# Antibody recognition of a DUF2835 protein

The target is a DUF2835 domain-containing protein from Oceanospirillaceae. Its site combines two helical stretches with neighboring loop and strand residues.

Target sequence: MMQRIIVDLNISSDEYLRYYQGDARTVLAYSTDGRKVRFPAGVLQRVVTRDGVRGRFAILFNQQGKFEGIERVG

Starting antibody Fv: VH: QVQLQQSGPRLVRPSQTLSLTCAISGDSLSGFLVAYSWIRQSPSRGLEWLGRTIYFKGFYNDYAVSVKSRITVNPDTSRNQFTLQLNSVTPEDTALYYCARSSTDGSPFAFAYWGQGTLVTVSS VL: QSALTQPASVSGSPGQSITISCTGTSSDDERINNATWYQQHPDKAPKVLLYYVSERYSGVSSRFSGSKSGNTASLTISGLQAEDQADYHCSSNWGFGSIVFGGGTKLTVL

The two are predicted to dock like this:
């Protein structure tokens, strides 16, 4: 069963550039129920806009804890 | 329609600089997160990504490690084109060279548009 | 950077399904999530089919599908047709990094 974790992200376009330039390789976020969630920064490229990465997203992990996907939910 | 038109010499001598130009029509070079790349193909090495320029609040360039010391990719917004300069070429640089562009609704690392290709021979 | 391994050739008959693999090293699990597939006919530039493992580009037939397992991405072509005879390339990248291509697979339709 794939694990689905909901996070709220509020990443500015300038902060996204710091990820792109290699300042940090991992995003640390908190789920809507308070759990710490860590995922690869490169994933943000799937959901970035001119305003950065803002909104509610589902982060998908397999049973081994490996990242599987990201999708906007709200 | 987005089209990529390549130009440049087909024969280059060893130790010289290989220069190729890719002109873009039907779109702007400075599209948000649109990446423009140079890719070459040879029988011995297959497809090989060389480098890119990508626009996000400015142009950022990334290069393959294998050529990083010799390569420059230059965006030119006034002419809506980008160039490849590869210094100090050897016969190992003989290949079919493509410019390519990502799609705005896909991945910046996936190439939806390709130029026609330029076969460049490096020999004396 | 790690090479991506593809079989040199595969073959199939019209109407069959075939699968082409693209395998990274054991440390490439994250990179394989960025797998991209291209079709290339002789004397033509490559044409993108899929990105992010399984996402089809607009206009690409649903006969082309993608999947992954571990460090291997797979391209499946169902309902094989003569026009599918071509070279197939996979590529991948780690995060925002360099792009690496596999060695390519020649598909013969018998």
């Amino acid at each position: 069963m794939m694990q689905r974790i909901i996070v709220d992200l509020n990443i500015s376009s300038d902060e996204y550039l710091r990820y792109y330039q290699g300042d940090a390789r991992t995003v640390l976020a908190y789920s809507t129920d308070g759990r710490k969630v860590r995922f690869p920064a490169g994933v943000l490229q799937r959901v970035v806009t001119r305003d950065g990465v803002r909104g509610r997203f589902a982060i998908l992990f397999n049973q081994q804890g490996k990242f599987e996907g990201i999708e906007r939910v709200g | 329609q987005v089209q990529l038109q390549q130009s440049g010499p087909r024969l280059v001598r060893p130790s010289q600089t290989l220069s190729l130009t890719c002109a873009i029509s039907g779109d702007s070079l400075s599209g948000f997160l649109v990446a423009y790349s140079w890719i070459r193909q040879s029988p011995s090495r297959g497809l090989e990504w060389l480098g890119r320029t990508i626009y996000f609040k400015g142009f950022y360039n990334d290069y393959a490690v294998s050529v990083k010391s010799r390569i420059t990719v230059n965006p030119d917004t006034s002419r809506n084109q980008f160039t490849l300069q590869l210094n100090s070429v050897t016969p190992e640089d003989t290949a079919l060279y493509y410019c390519a562009r990502s799609s705005t609704d896909g991945s910046p690392f996936a190439f939806a548009y390709w130029g026609q290709g330029t076969l460049v021979t490096v020999s004396s | 950077q790690s090479a991506l391994t593809q079989p040199a050739s595969v073959s199939g008959s019209p109407g069959q399904s075939i699968t082409i693999s693209c395998t990274g090293t054991s440390s490439d699990d994250e990179r394989i999530n960025n797998a991209t597939w291209y079709q290339q006919h002789p004397d033509k530039a490559p044409k993108v089919l899929l990105y992010y493992v399984s996402e089809r580009y607009s206009g690409v037939s649903s006969r082309f599908s993608g999947s992954k397992s571990g460090n291997t991405a797979s391209l499946t072509i169902s309902g094989l047709q003569a026009e599918d005879q071509a070279d197939y390339h996979c590529s991948s990248n780690w995060g925002f990094g360099s792009i690496v291509f596999g060695g390519g697979t020649k598909l013969t339709v018998l």

Numbering is sequential along each chain. At the outset, target Tyr16, Leu17, Tyr19 and Tyr20 offer a largely hydrophobic patch to heavy Phe56 and light Phe96, while target Gln45, Arg46 and Glu68 present polar and charged groups.

All structures and binding effects here are computed and would need testing by experiment. Each candidate is made from, and compared with, the running best, initially the starting antibody.

## Heavy Arg60 and light Tyr34

Arginine in place of heavy Tyr60, with tyrosine in place of light Asn34, is computed to be unfavorable. In CDR-H2, arginine keeps the packing against target Leu17. In CDR-L1, glancing contact shifts from target Gln45 and Arg46 to Gly42. Target Arg46 gains a salt bridge to light Glu55 but loses a backbone hydrogen bond with light Asn33.

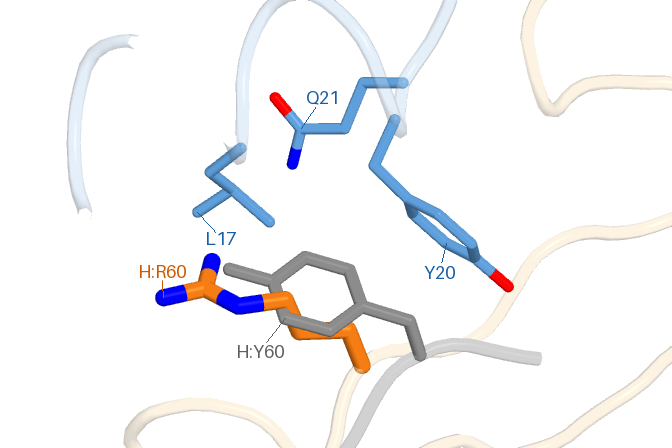
Arginine (orange) in place of heavy Tyr60 (gray), with target Leu17, Tyr20 and Gln21 (blue). Each close-up shows one of several predicted models, with close polar atoms joined by dashes; the text goes by what most predictions agree on, which may be fewer bonds.

## Heavy Met56 and light Phe52

Methionine in place of heavy Phe56 and phenylalanine in place of light Tyr52 are predicted to be harmless, without gain. The flexible methionine holds target Tyr16 and Leu17 and trades Ser13 for Tyr20. The CDR-L2 ring still meets target Arg46 and adds Gln45, suggesting that its hydroxyl is dispensable.

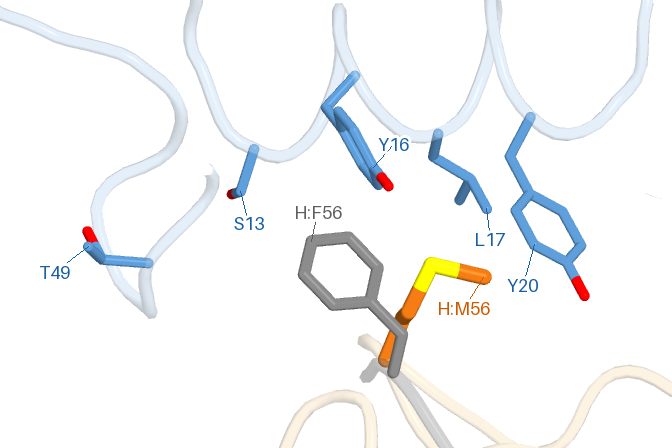
Methionine in place of heavy Phe56, with target Tyr16, Leu17 and Tyr20.

## Heavy Asn33 and light Arg97

Asparagine in place of heavy Leu33, with arginine in place of light Gly97, is computed to be favorable and becomes the running best. In CDR-H1, asparagine only grazes target Val48, where leucine rested, and heavy Phe32 takes up that packing. In CDR-L3, arginine lies against target Tyr20, whereas glycine had no lasting contact. Heavy Phe56 also shifts from target Ser13 to Tyr20, so fuller coverage of this ring may explain the gain.

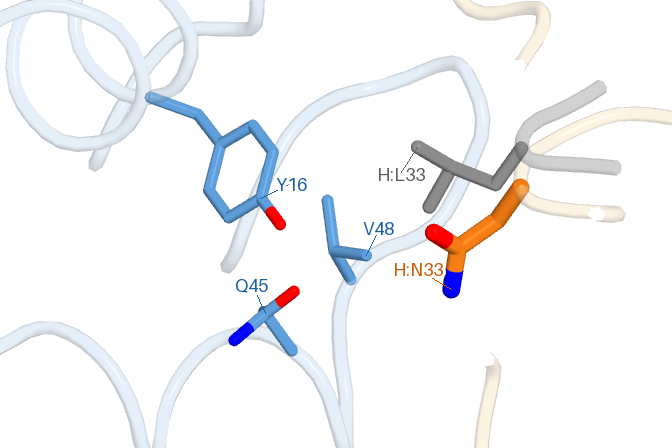
Asparagine in place of heavy Leu33, with target Gln45 and Val48.

## Light Gln27 and Lys52

With glutamine in place of light Ser27 and lysine in place of light Tyr52, the prediction is strongly unfavorable. Neither residue at light position 27 engages the target. Lysine lies against target Arg46 as tyrosine did, and light Asn33 loses its backbone hydrogen bond there. Repulsion between like charges plausibly outweighs new contacts elsewhere with target Gln45 and Lys66.

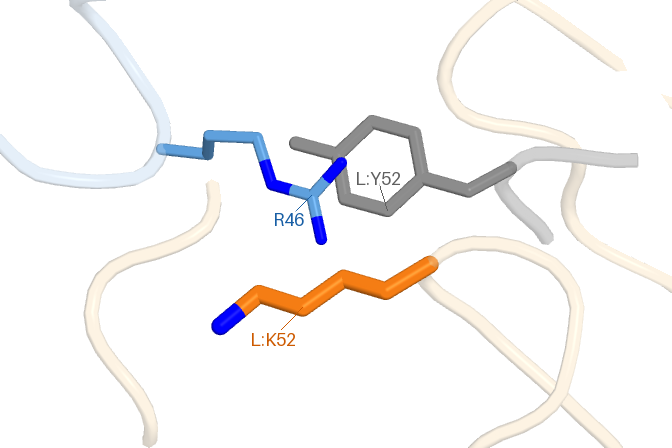
Lysine in place of light Tyr52, with target Arg46.

## Light Asp30 and Met96

Aspartate in place of light Glu30, with methionine in place of light Phe96, is computed to be neutral. The shorter acid loses touch with target Pro40. Methionine covers the same target residues as phenylalanine (Tyr16, Tyr19, Tyr20, Ala41, Gly42 and Gln45) and adds a backbone hydrogen bond to Gln45. Neither substitution is kept.

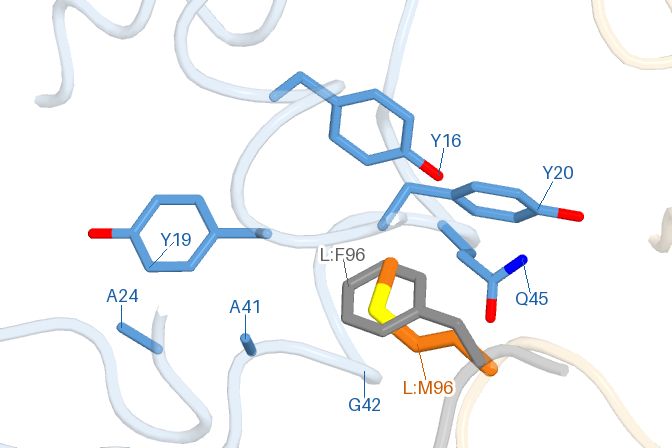
Methionine in place of light Phe96, with target Tyr19, Tyr20 and Gln45.

## Heavy Leu56 and light Met96

Leucine in place of heavy Phe56 and methionine in place of light Phe96 are predicted to be helpful, and both are carried forward. Leucine preserves the packing on target Tyr16, Leu17 and Tyr20. Methionine again gains the backbone bond to target Gln45, though it leaves Ala41. Since methionine brought no gain alongside light Asp30, leucine's fit or the pairing may be responsible.

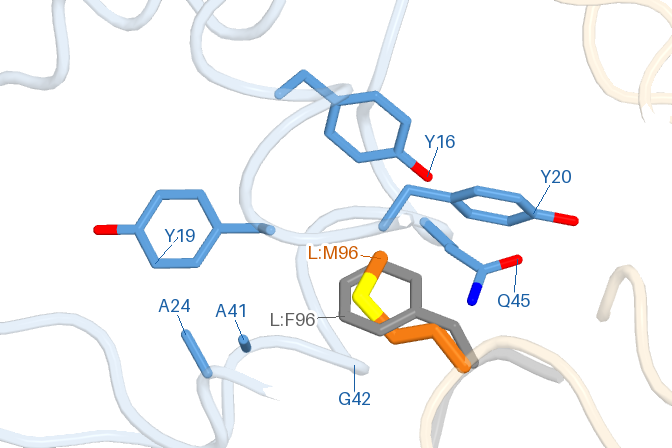
Methionine in place of light Phe96, with target Tyr16, Tyr20 and Gln45.

## Heavy Asn109 and light Arg32

Asparagine in place of heavy Phe109, with arginine in place of light Ile32, is computed to be favorable, giving a new running best. In CDR-H3, a hydrogen bond to target Gln45 replaces ring packing. Unlike isoleucine, arginine reaches the target, bonding to the Phe67 backbone and pairing with Glu68. Light Glu30 gains a hydrogen bond to the target Gly42 backbone, and target Arg46 exchanges its bond with light Asn33 for a salt bridge to light Glu55. Better polar matching is a likely explanation.

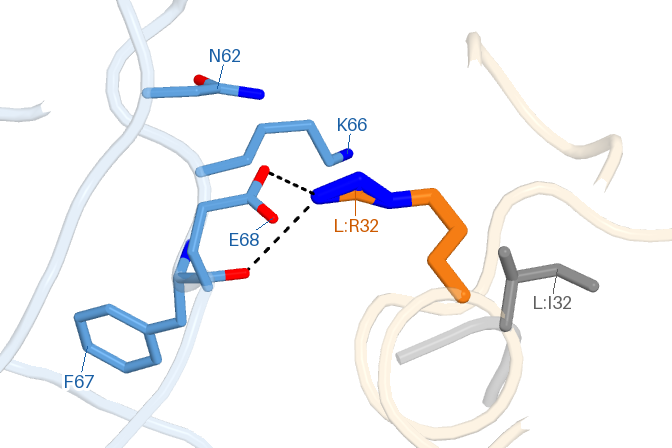
Arginine in place of light Ile32, with target Phe67 and Glu68.

## Heavy Arg60 and light Phe96

Little change is predicted for arginine in place of heavy Tyr60 with phenylalanine in place of light Met96. Both preserve the existing packing, and light Gly95 takes over the backbone bond to target Gln45. This tolerance of heavy Arg60 hints that light Tyr34 was the first candidate's liability, although the backgrounds differ.

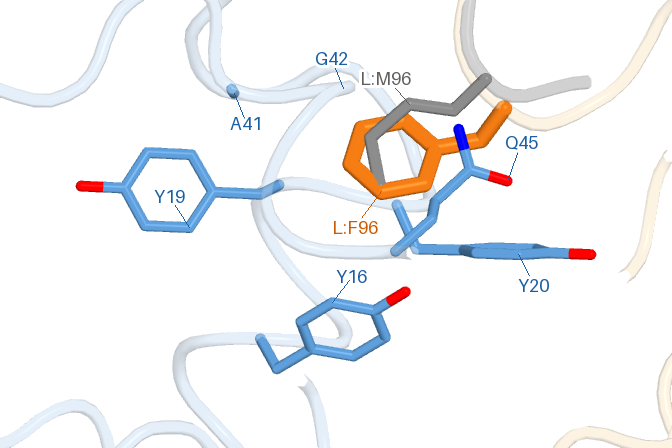
Phenylalanine in place of light Met96, with target Tyr19, Tyr20 and Gln45.

## Heavy Leu54 and light Val35

Leucine in place of heavy Ile54 and valine in place of light Ala35 are computed to be neutral. Leucine settles against target Tyr20, which isoleucine only brushed, and heavy Tyr60 joins it. Light position 35 stays out of contact. Further packing on this tyrosine apparently adds little.

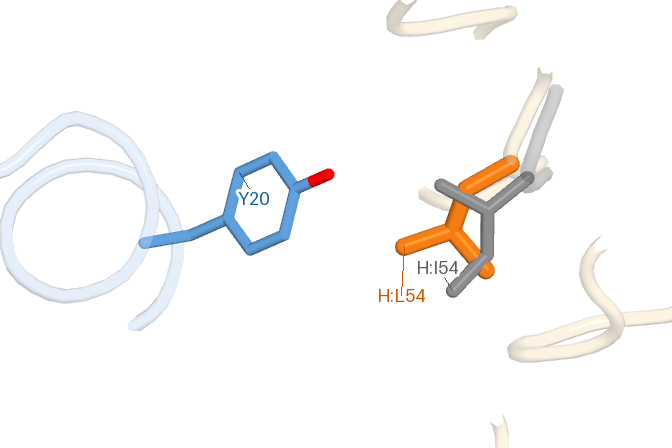
Leucine in place of heavy Ile54, with target Tyr20.

## Light Ala33 and Ser34

Alanine in place of light Asn33, with serine in place of light Asn34, is predicted to be harmless. Alanine still touches target Phe67 but gives up asparagine's hydrogen bond there and its contact with Glu68. Light position 34 remains unengaged. Bonds to target Gly42 and Gln45 also lapse, perhaps offset by one from light Lys68 to the target Glu68 backbone.

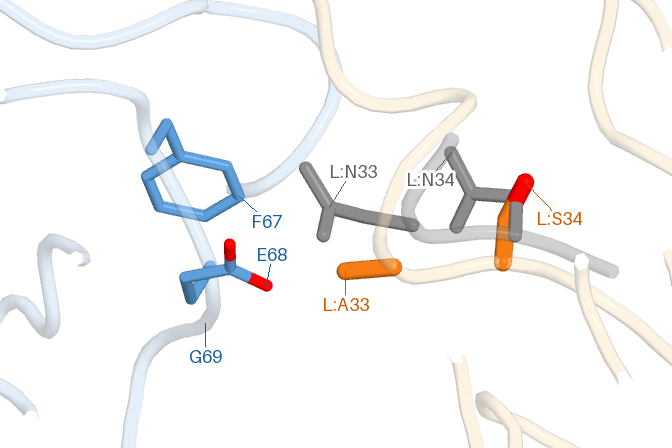
Alanine and serine in place of light Asn33 and Asn34, with target Phe67 and Glu68.

## Heavy Val56 and light His96

Valine in place of heavy Leu56 and histidine in place of light Met96 are together predicted to be harmful. The shorter valine no longer reaches target Tyr20. Histidine bonds to the target backbone at Tyr19 and Tyr20 but loses methionine's packing on Tyr16, Tyr19, Ala41 and Gln45. New hydrogen bonds seem a poor exchange for hydrophobic coverage here.

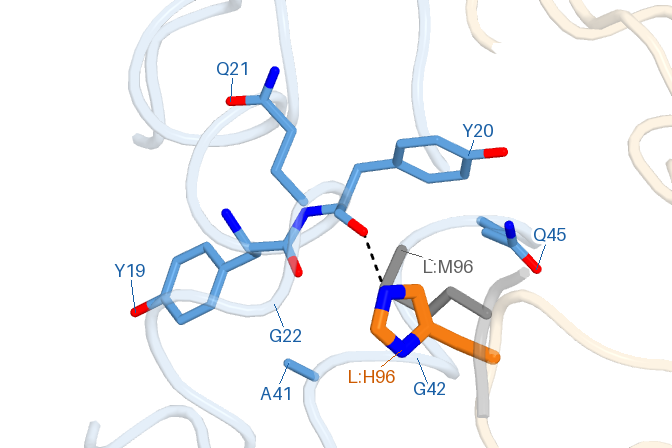
Histidine in place of light Met96, with target Tyr19, Tyr20 and Gly42.

## Heavy Leu54 and light Ser34

With leucine in place of heavy Ile54 and serine in place of light Asn34, computed binding is essentially unchanged. Leucine again firms up a faint contact with target Tyr20, and serine, like asparagine, finds no steady partner. Light Glu30 moves its hydrogen bond from target Gly42 to Gln45, where light Met96 loses one.

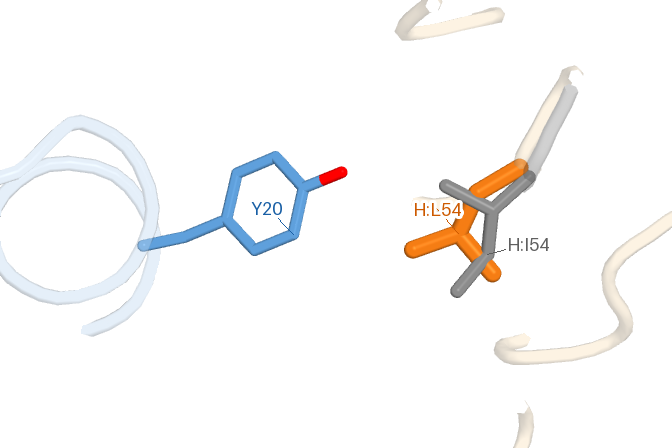
Leucine in place of heavy Ile54, with target Tyr20.

## Light Ala33 and His57

Alanine in place of light Asn33, with histidine in place of light Tyr57, is computed to be neutral. The hydrogen bond from light position 33 to target Phe67 again disappears as light Lys68 bonds to the target Glu68 backbone. Neither ring at light position 57, in CDR-L2, engages the target.

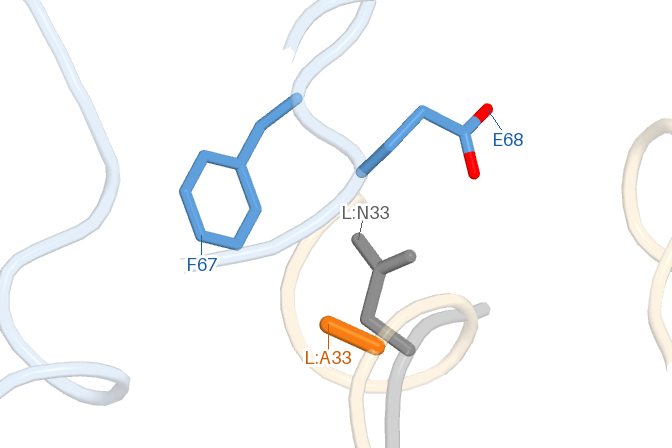
Alanine in place of light Asn33, with target Phe67 and Glu68.

## Heavy Ser60 and light Pro27

Serine in place of heavy Tyr60 and proline in place of light Ser27 are predicted to be harmless. Serine abandons target Leu17 and merely skims Tyr20, while proline loses a faint contact with target Lys66. Heavy Lys57 also leaves target Leu17, suggesting that these contacts are secondary.

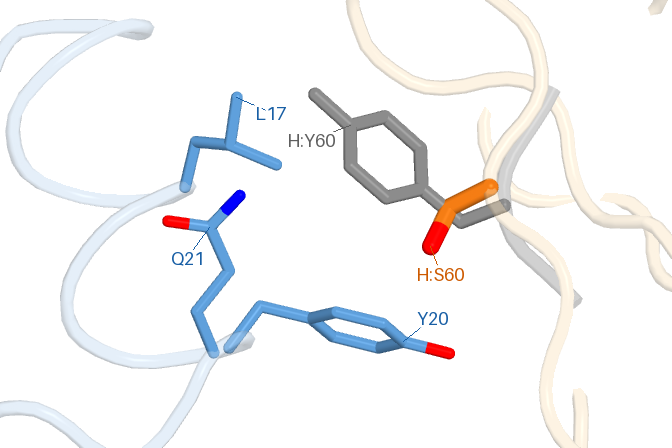
Serine in place of heavy Tyr60, with target Leu17 and Tyr20.

## Light Ile32 and Phe96

Isoleucine in place of light Arg32, with phenylalanine in place of light Met96, makes little computed difference. Arginine's bonds to target Phe67 and Glu68 vanish, phenylalanine maintains the packing, and light Gly95 supplies the backbone bond to target Gln45. By inference, heavy Asn109 may have mattered more than light Arg32 when they arrived together.

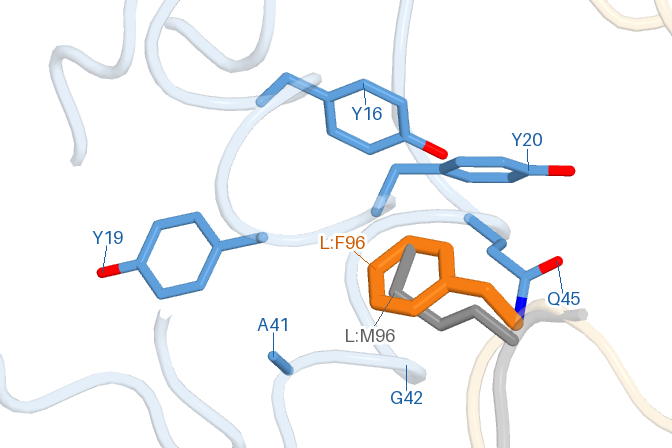
Phenylalanine in place of light Met96, with target Tyr16, Tyr20 and Gln45.

## Heavy Arg108 and light Glu97

Arginine in place of heavy Pro108, with glutamate in place of light Arg97, is predicted to be very harmful. The CDR-H3 arginine keeps proline's contact with target Gln45, bonds to Tyr16 and meets Tyr20, but glutamate loses the Tyr20 packing from CDR-L3. Heavy Asn109 and light Met96 lose their bonds to target Gln45, and light Glu55 its salt bridge to target Arg46. Either substitution could underlie this disruption.

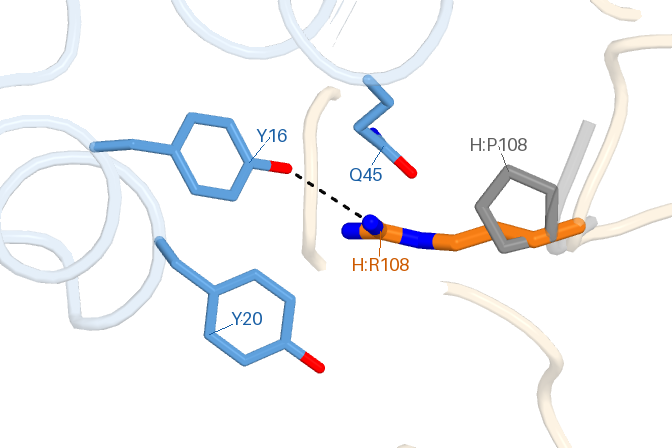
Arginine in place of heavy Pro108, with target Tyr16, Tyr20 and Gln45.

## Heavy Arg54 and Thr109

Arginine in place of heavy Ile54 and threonine in place of heavy Asn109 are computed to be unfavorable as a pair. Arginine meets target Tyr20 more fully than isoleucine, but threonine loses asparagine's bond to target Gln45. Heavy Asn33 and light Met96 lose theirs too, which may explain the cost.

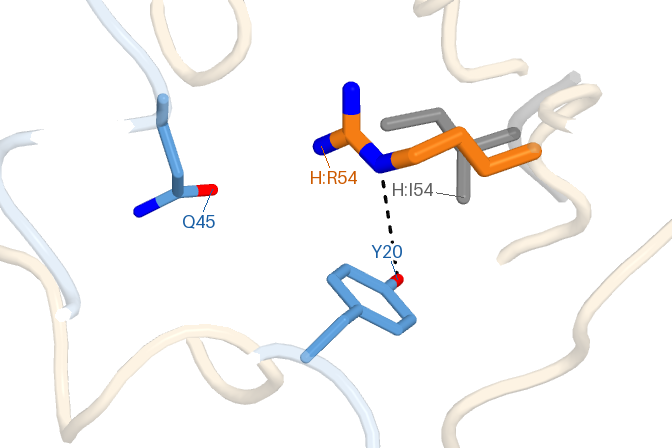
Arginine in place of heavy Ile54, with target Tyr20 and Gln45.

## The final design and the target's preferences

The best design overall carries heavy Asn33, Leu56 and Asn109 with light Arg32, Met96 and Arg97. It is predicted to be far more favorable than the start, with moderate confidence in the modelled interface.

Final sequence: VH: QVQLQQSGPRLVRPSQTLSLTCAISGDSLSGFNVAYSWIRQSPSRGLEWLGRTIYLKGFYNDYAVSVKSRITVNPDTSRNQFTLQLNSVTPEDTALYYCARSSTDGSPNAFAYWGQGTLVTVSS VL: QSALTQPASVSGSPGQSITISCTGTSSDDERRNNATWYQQHPDKAPKVLLYYVSERYSGVSSRFSGSKSGNTASLTISGLQAEDQADYHCSSNWGMRSIVFGGGTKLTVL

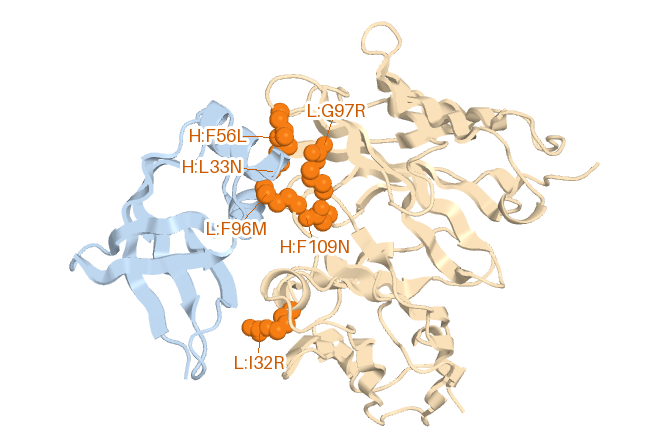
The final complex, with the target pale blue, the antibody pale orange and substituted side chains as orange spheres.

The predictions favor hydrophobic coverage of the target's tyrosine-rich helix: leucine at heavy position 56 and methionine or phenylalanine at light position 96, with light Arg97 lying against target Tyr20. Around target Gln45 they favor small amides at heavy positions 33 and 109, with heavy Pro108 retained. Target Arg46 appears best served by an aromatic ring at light position 52 and the nearby acid of light Glu55. Heavy position 60 and light positions 32 and 33 are more permissive.

Because the substitutions come in pairs, individual liabilities remain inferences. The predictions argue against a positive charge beside target Arg46, a large ring at light position 34, an acid at light position 97, thinner packing from heavy position 56 and light position 96, and changes that strip several hydrogen bonds from target Gln45.